Q: One glutamate on ParE, a plasmid stabilization protein from Alphaproteobacteria, lies ringed by the side chains of a 63-residue minibinder.

The target, ParE: MRGKRIVSLAAAAQADLDNIAAWTTDNFGPSQAESYIEAIVDTIDELTAQNSPSRSLARDEVAKGMRTLHMRKRGRRGRHFLLYSETEEEVKIQRVLHDGMELSRHLPREDV

The starting binder: MISLIILLLRLMLIVLKRPGKKLGKEGNKEYLIKFAKRYFKRNKDITDEEIKEMIEKAIKEFQ

The predicted pose of the binder on its target:
Amino acid sequence: MRGKRIVSLAAAAQADLDNIAAWTTDNFGPSQAESYIEAIVDTIDELTAQNSPSRSLARDEVAKGMRTLHMRKRGRRGRHFLLYSETEEEVKIQRVLHDGMELSRHLPREDV
Amino acid sequence: MISLIILLLRLMLIVLKRPGKKLGKEGNKEYLIKFAKRYFKRNKDITDEEIKEMIEKAIKEFQ
Repeated sequence: MRGKRIVSLAAAAQADLDNIAAWTTDNFGPSQAESYIEAIVDTIDELTAQNSPSRSLARDEVAKGMRTLHMRKRGRRGRHFLLYSETEEEVKIQRVLHDGMELSRHLPREDV
Repeated sequence: MISLIILLLRLMLIVLKRPGKKLGKEGNKEYLIKFAKRYFKRNKDITDEEIKEMIEKAIKEFQ
């Protein structure tokens, strides 16, 4: 409410999350998938605050106004980050990517 | 908020529908209620009635 921003997901980010949920379940089972999904959604929830967390990184070299926010790591867990753009009132999550991926291959298209 | 809860429910329906483990229709509903209530306890922005309504909607749309 006060001091909060609206967070939305681009279609590609929704597809990324669907694929992560399916893959994690198939490889680690539903209990671990639940924990991982909660951790990702908690990371998205961090962006509802008025300002991005201090660990968020500007990625203007990727595209102007883009930022990344990595999941909090706990040992070998937390392998994904959010790629997002923001205004004072809104955050749009463009992708949810594995940290072993190159950003240049997964950039959203900005063609008009 | 509410959109985050819908996202959680949608993703958990994907988890529950994966091959190899099935709880049945009532088991899935009980699981989702328990999961959504746990998340709500952390956020305190949603009523039990709203949680139930969202779960029923998600189950019908994503079966």

How do they fit together?

A: The binder's first helix lies along a nonpolar patch with acidic edges, while its second reaches that glutamate, the target's Glu34. All structures and binding changes here are computed, not measured. Substituted residues are always the binder's, and the partners they touch are the target's. The template is the best design so far.

Q: Val15Arg/Arg38His replaces a valine against Pro30 and Ala33 and an arginine salt-bridged to Glu34 and Glu38. True or false: this mutant would outperform the template.

A: False; it is predicted to do far worse, with no reliable pose. Arginine may crowd a nonpolar spot, and histidine is shorter and mostly uncharged.

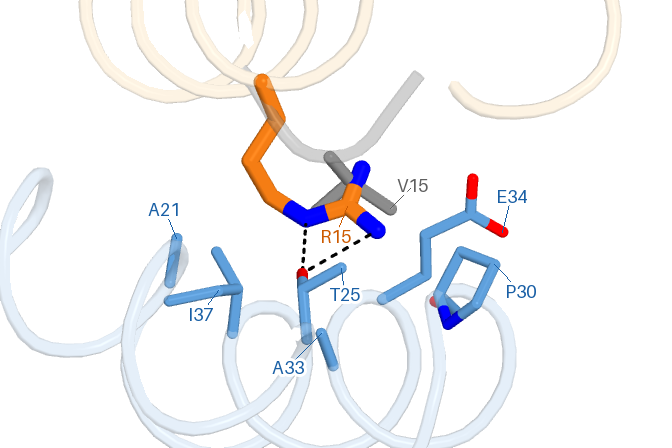
Val15Arg near Pro30 and Ala33, with the old side chain gray, the new orange and target residues blue. Throughout, dashed lines are the polar contacts of just the one model drawn; the discussion ignores those that don't recur across predictions.

Q: In Met1Gln/Phe35Ile, the methionine has no steady partner and the phenylalanine rests on Glu34. How would engagement change?

A: Predicted engagement strengthens, so both substitutions enter the template. Ile35 still meets Glu34, while binder Leu4 gains Val41 and Met12 gains Ile37, though Val15 loses Ala33. The helices may settle more snugly.

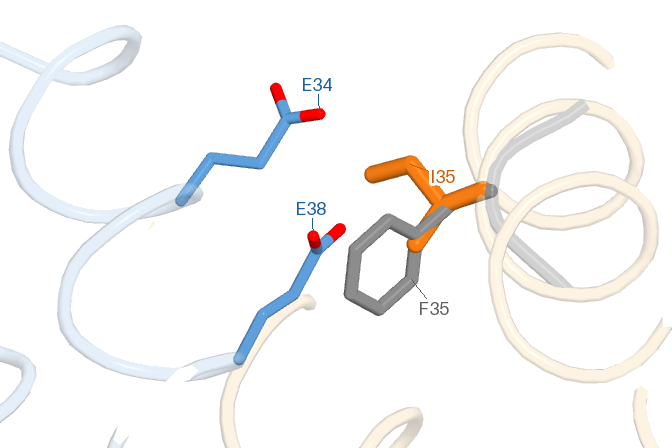
Phe35Ile beside Glu34 and Glu38.

Q: Ile14Lys/Ile35Lys replaces one isoleucine on Asp18, Ala21 and Ala22, and another on Glu34. It would impair recognition: true?

A: True, in the prediction. Lys35 bridges to Glu34 and Glu38, but binder Arg38 loses its Glu34 bridge, and Lys14 loses Ala22. The added charge may merely compete with an existing pairing.

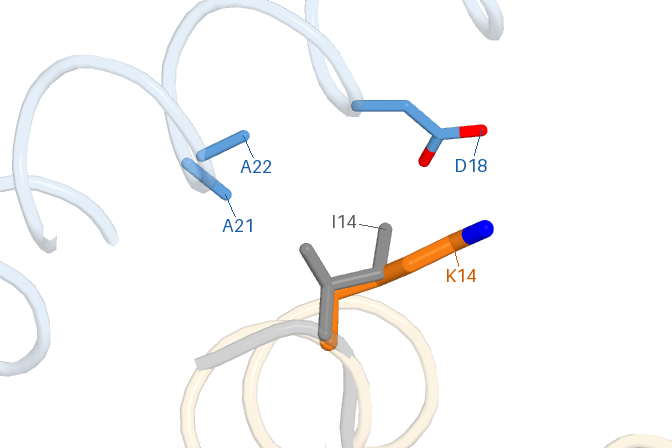
Ile14Lys by Asp18, Ala21 and Ala22.

Q: Pro19Leu/Asn43Lys changes two residues without steady partners. Would it bind better or worse?

A: Better, as modelled, and both are kept. Leu19 reaches Thr25 and Pro30, plausibly extending the nonpolar interface from the end of the first helix. Lys43 finds no partner, but an indirect contribution is possible.

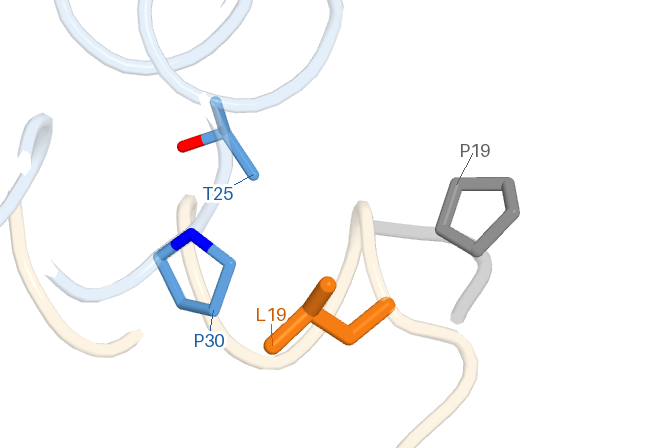
Pro19Leu near Thr25 and Pro30.

Q: Consider Leu8Lys/Ile14Val/Val15Met/Gly27Glu. Leu8 touches Val41; Ile14 covers Asp18, Ala21 and Ala22; Val15 meets Pro30; Gly27 has no partner. Is binding impaired?

A: Not at all; predicted binding is enhanced, and this becomes the template. Lys8 adds Glu38, Val14 keeps the same partners, Met15 adds Thr25 and Ala33, and Glu27 stays clear. Longer reach at 8 and 15 may help, though the effects cannot be separated.

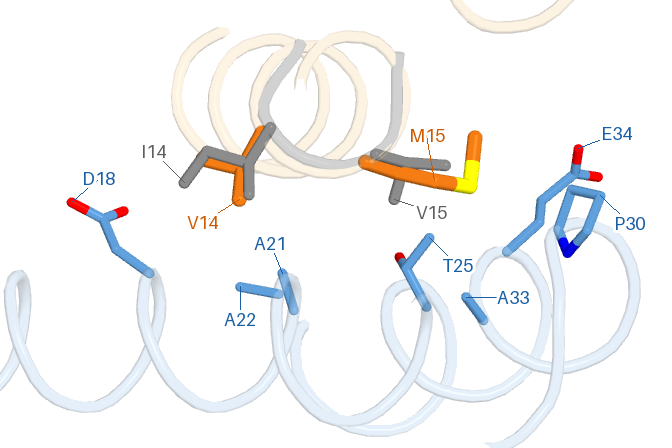
Val15Met and Ile14Val along Asp18, Ala21, Thr25, Pro30 and Ala33.

Q: In Gln1Pro/Met15Val/Lys25Ser/Ile35Glu, Gln1 now touches Ile6, Met15 spans Thr25, Pro30 and Ala33, Lys25 is free, and Ile35 meets Glu34. True or false: this outperforms the template.

A: False; it is expected to underperform. Pro1 keeps Ile6, but Val15 retains only Pro30, and the new Glu35 lies near the target's Glu34, where repulsion is likely.

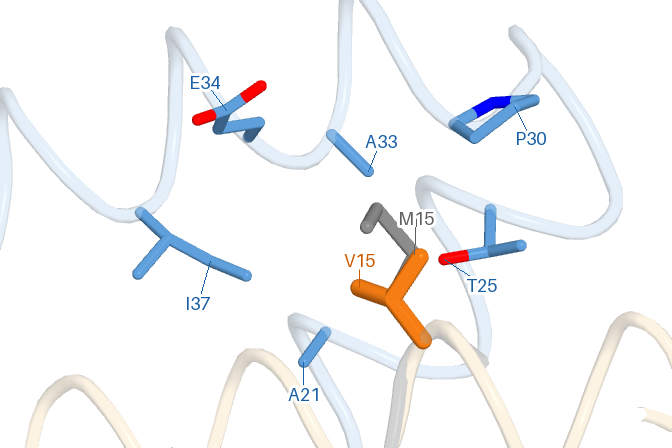
Met15Val among Thr25, Pro30 and Ala33.

Q: Arg10His/Asn28Gly replaces an arginine that rests on Gln14 and bridges to Asp18, plus a partnerless asparagine. What happens to engagement?

A: It weakens sharply in the model. His10 offers Asp18 only a hydrogen bond, and binder Tyr31 lets go of Glu34. Losing the charge probably matters, and glycine may loosen the second helix.

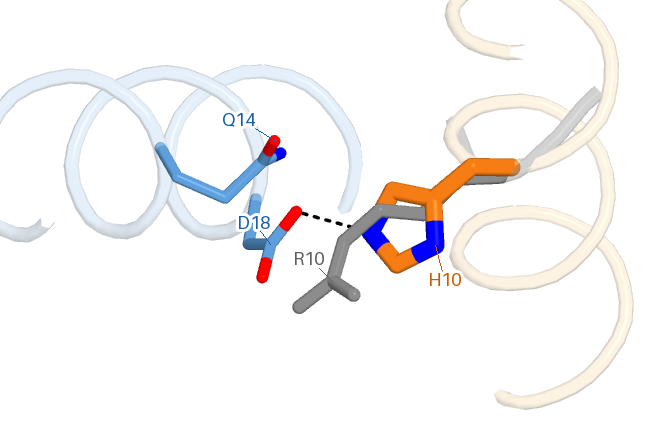
Arg10His facing Gln14 and Asp18.

Q: Leu11 nestles among Leu17, Ala21 and Ile37; Arg18 lies over Ala22 and Thr25 and bridges to Asp26. Is it true that Leu11Tyr/Arg18Asn would impair recognition?

A: True, and severely, by prediction. Tyr11 leaves Leu17, reaches Ile20 and hydrogen-bonds to Thr24 and the Ala33 backbone. Asn18 trades the salt bridge for a hydrogen bond. These new bonds apparently cannot offset altered packing and lost charge.

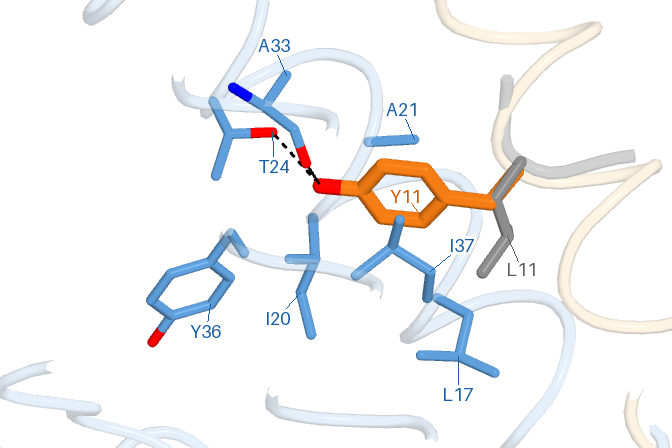
Leu11Tyr amid Leu17, Ile20, Thr24, Ala33 and Ile37.

Q: Arg10His/Met12Phe changes the arginine on Gln14 and Asp18 and a methionine on Glu34 and Ile37. Better or worse?

A: Far worse, as computed. His10 again only hydrogen-bonds to Asp18. Phe12 adds Glu38, but binder Ile35 loses Glu34, perhaps displaced by the ring.

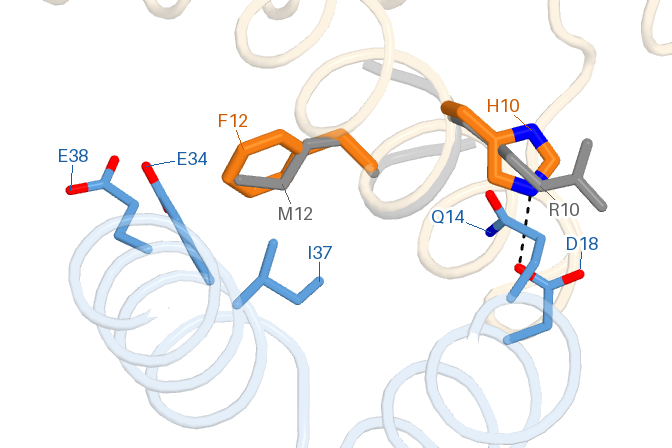
Met12Phe and Arg10His with Glu34, Ile37, Gln14 and Asp18.

Q: Ile2 pairs backbone to backbone with the target's strand at Val7 and touches Leu9. Met12 meets Glu34 and Ile37, Val14 covers Asp18, Ala21 and Ala22, and Arg18 bridges to Asp26. Does Ile2Trp/Met12Gln/Val14Glu/Arg18Gln impair binding?

A: Yes, predicted binding falls steeply, and no dependable complex emerges. Adding an acid near Asp18 while removing Asp26's positive partner probably suits this surface poorly.

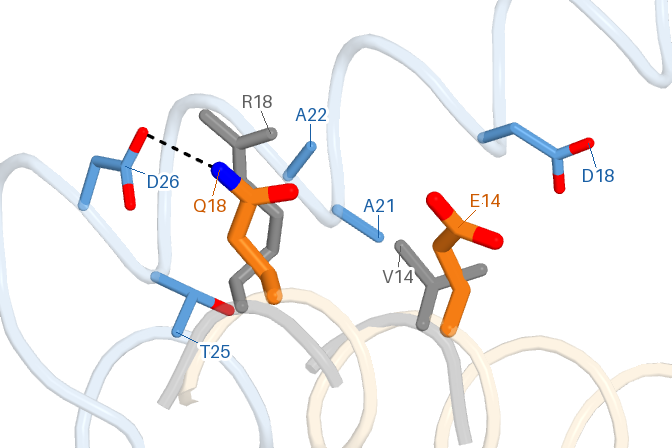
Arg18Gln and Val14Glu near Asp18, Ala22 and Asp26.

Q: Arg10Tyr/Val14Ile/Leu19Lys/Ile35Leu alters Asp18's salt-bridge partner, the valine on Ala21 and Ala22, the leucine on Thr25 and Pro30, and the isoleucine on Glu34. True or false: it beats the template.

A: False; the prediction is far poorer and the placement uncertain. Earlier templates accommodate Ile14, so suspicion falls more on losing Arg10 or putting a charge by Pro30.

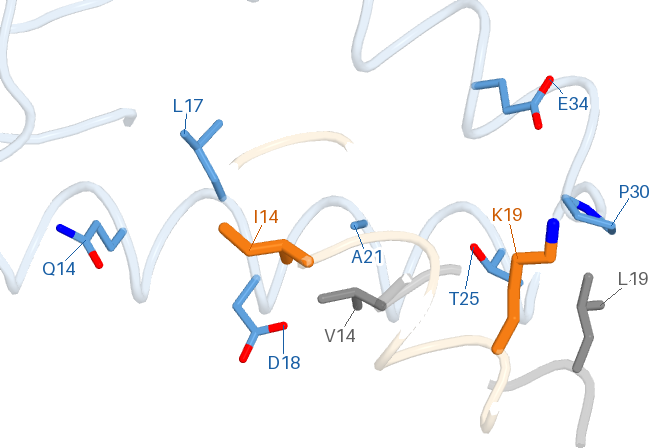
Val14Ile and Leu19Lys around Asp18, Ala21, Thr25 and Pro30.

Q: Met12Phe/Tyr39Ile replaces the methionine on Glu34 and Ile37 and a tyrosine currently without steady partners. How does engagement respond?

A: Modelled engagement weakens greatly. Phe12 keeps both partners and Ile39 has none, while binder Ile35 again loses Glu34. The ring may fit badly, but the contacts hardly explain so large a drop.

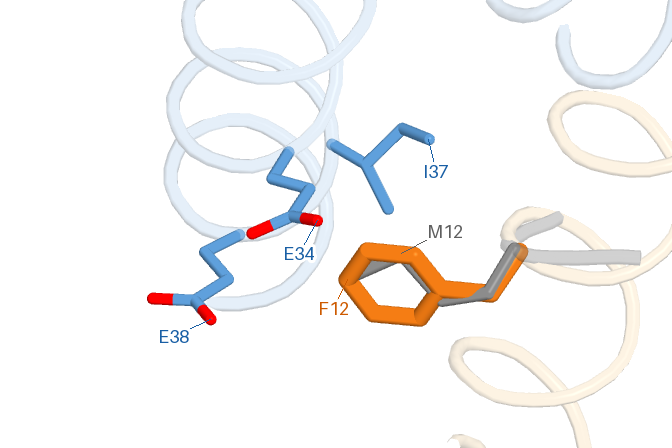
Met12Phe against Glu34 and Ile37.

Q: Leu7 sits against Leu9, Leu17 and Val41, and Tyr31 hydrogen-bonds to Glu34. Leu7Phe/Tyr31Leu would impair recognition: true?

A: True; predicted recognition suffers badly, with no trustworthy pose. Phenylalanine may overfill the hollow, and leucine lacks tyrosine's hydrogen-bonding hydroxyl.

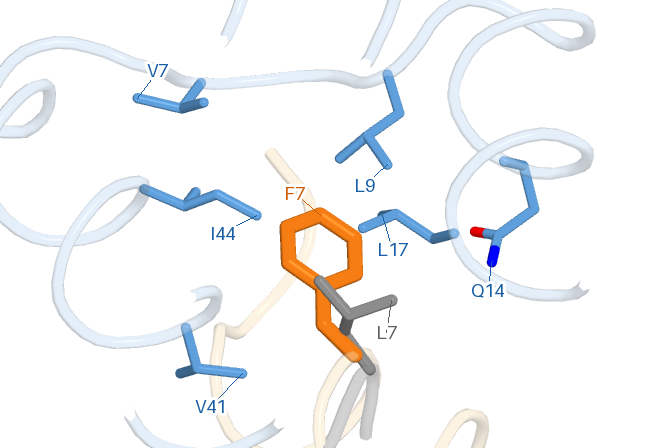
Leu7Phe among Leu9, Leu17 and Val41.

Q: Arg10Leu/Arg38Asn replaces the arginines paired with Asp18 and with Glu34 and Glu38. Would this bind better or worse?

A: Much worse, by prediction, and it cannot be placed with confidence. Neither replacement carries a charge, so two acidic patches presumably go unpaired.

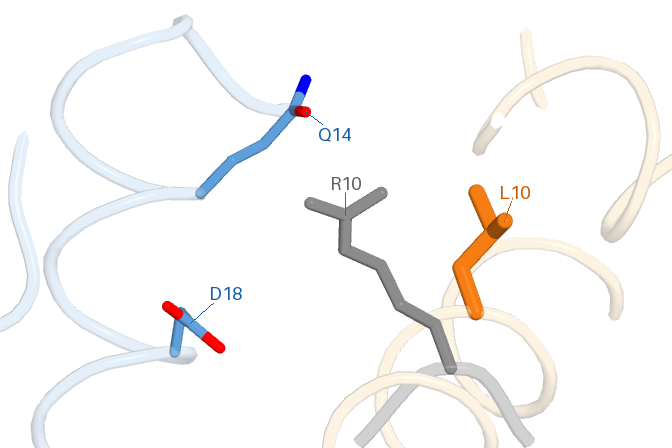
Arg10Leu beside Gln14 and Asp18.

Q: Lys8 lies on Glu38 and Val41, and Met15 on Thr25, Pro30 and Ala33. Is binding impaired by Lys8Phe/Met15Val?

A: No, predicted binding is roughly preserved, and the template stays. Phe8 shifts to Ile37, Val15 lacks Ala33, and binder Arg38 loses Glu38. Binder Tyr39 picks up Glu38 and Val41, perhaps compensating.

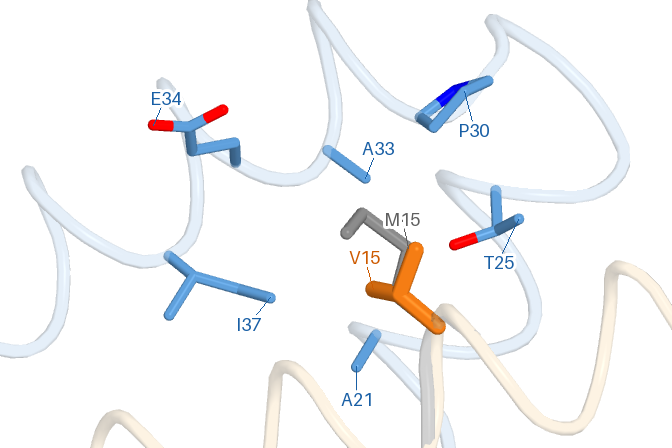
Met15Val near Thr25, Pro30 and Ala33.

Q: Leu4Trp/Leu19Phe enlarges one leucine on Val41, Ile44 and Asp45, and another on Thr25 and Pro30. True or false: it outperforms the template.

A: False; it is expected to fall far short, with no settled pose. Bulky rings at either end may keep the first helix from lying flat.

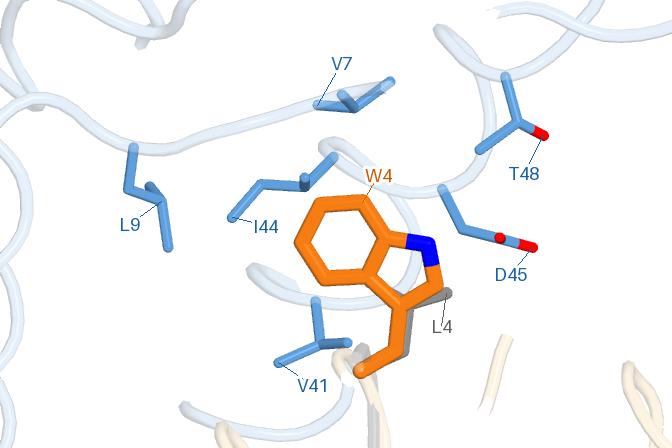
Leu4Trp by Val41, Ile44 and Asp45.

Q: Lys8Asp/Met12Leu changes the lysine on Glu38 and Val41 and the methionine on Glu34 and Ile37. What becomes of engagement?

A: It drops heavily in the prediction, leaving the arrangement unresolved. Position 8 accommodates leucine, lysine and phenylalanine, but aspartate may be repelled by Glu38. Branched Leu12 could also fit poorly.

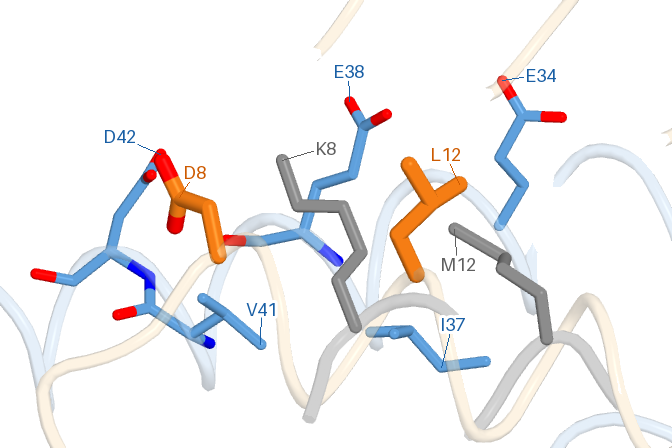
Lys8Asp and Met12Leu near Glu34, Ile37, Glu38 and Val41, with the mutant laid onto the template's pose.

Q: Leu7Asp/Arg18Lys replaces the leucine against Leu9, Leu17 and Val41 and the arginine bridging to Asp26. Recognition would be impaired: true?

A: True, drastically so in the model, which yields no credible pose. Lysine keeps the charge, so an acid in a nonpolar hollow is the likelier cause.

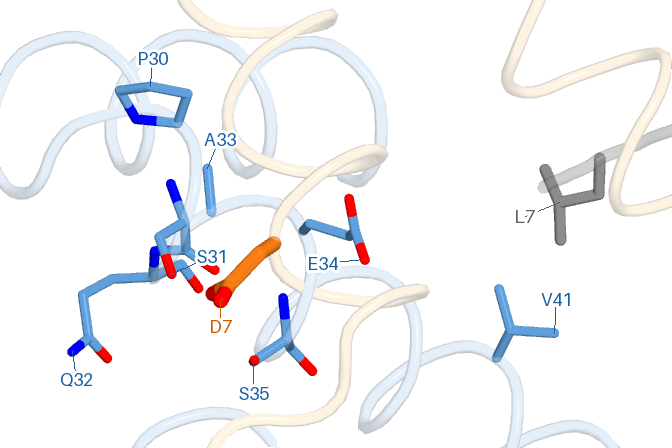
Leu7Asp with the mutant laid onto the template's pose, showing target residues Pro30, Glu34 and Val41.

Q: Which design comes out best?

A: The one carrying Met1Gln/Leu8Lys/Ile14Val/Val15Met/Pro19Leu/Gly27Glu/Phe35Ile/Asn43Lys. It is predicted to bind far better than the starting binder, with a confidently modelled interface.

Its sequence: QISLIILKLRLMLVMLKRLGKKLGKEENKEYLIKIAKRYFKRKKDITDEEIKEMIEKAIKEFQ

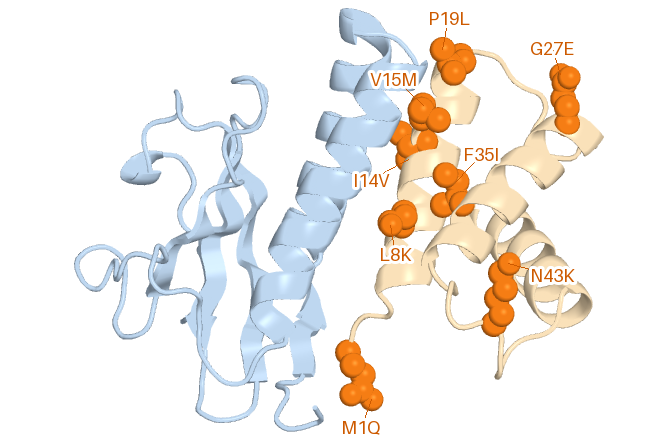
The final complex, target pale blue and binder pale orange, with side chains changed from the start as orange spheres.

Q: What does this target want from a binder?

A: The predictions favor a stripe of medium-sized nonpolar side chains along the first helix. Binder Leu4, Leu7 and Leu11 cover the target's Leu9, Leu17, Ile37, Val41 and Ile44. Flexible Met12 meets Ile37, Val14 covers Ala21 and Ala22, and Met15 and Leu19 reach Thr25 and Pro30. Ile2 pairs with the target's strand.

At the acidic edges they favor arginines: binder Arg10 for Asp18, Arg18 for Asp26, and Arg38 for Glu34 and Glu38, with Tyr31 and Ile35 also flanking Glu34. Positions 8 and 15 appear to allow some variety.

Since substitutions always come in groups, individual blame is inferred. Still, the predictions argue against losing those arginines, placing aromatic rings at 4, 7, 11 or 12, adding acids at 7, 8, 14 or 35, and adding lysines at 14 and 35 just because the target is acidic nearby.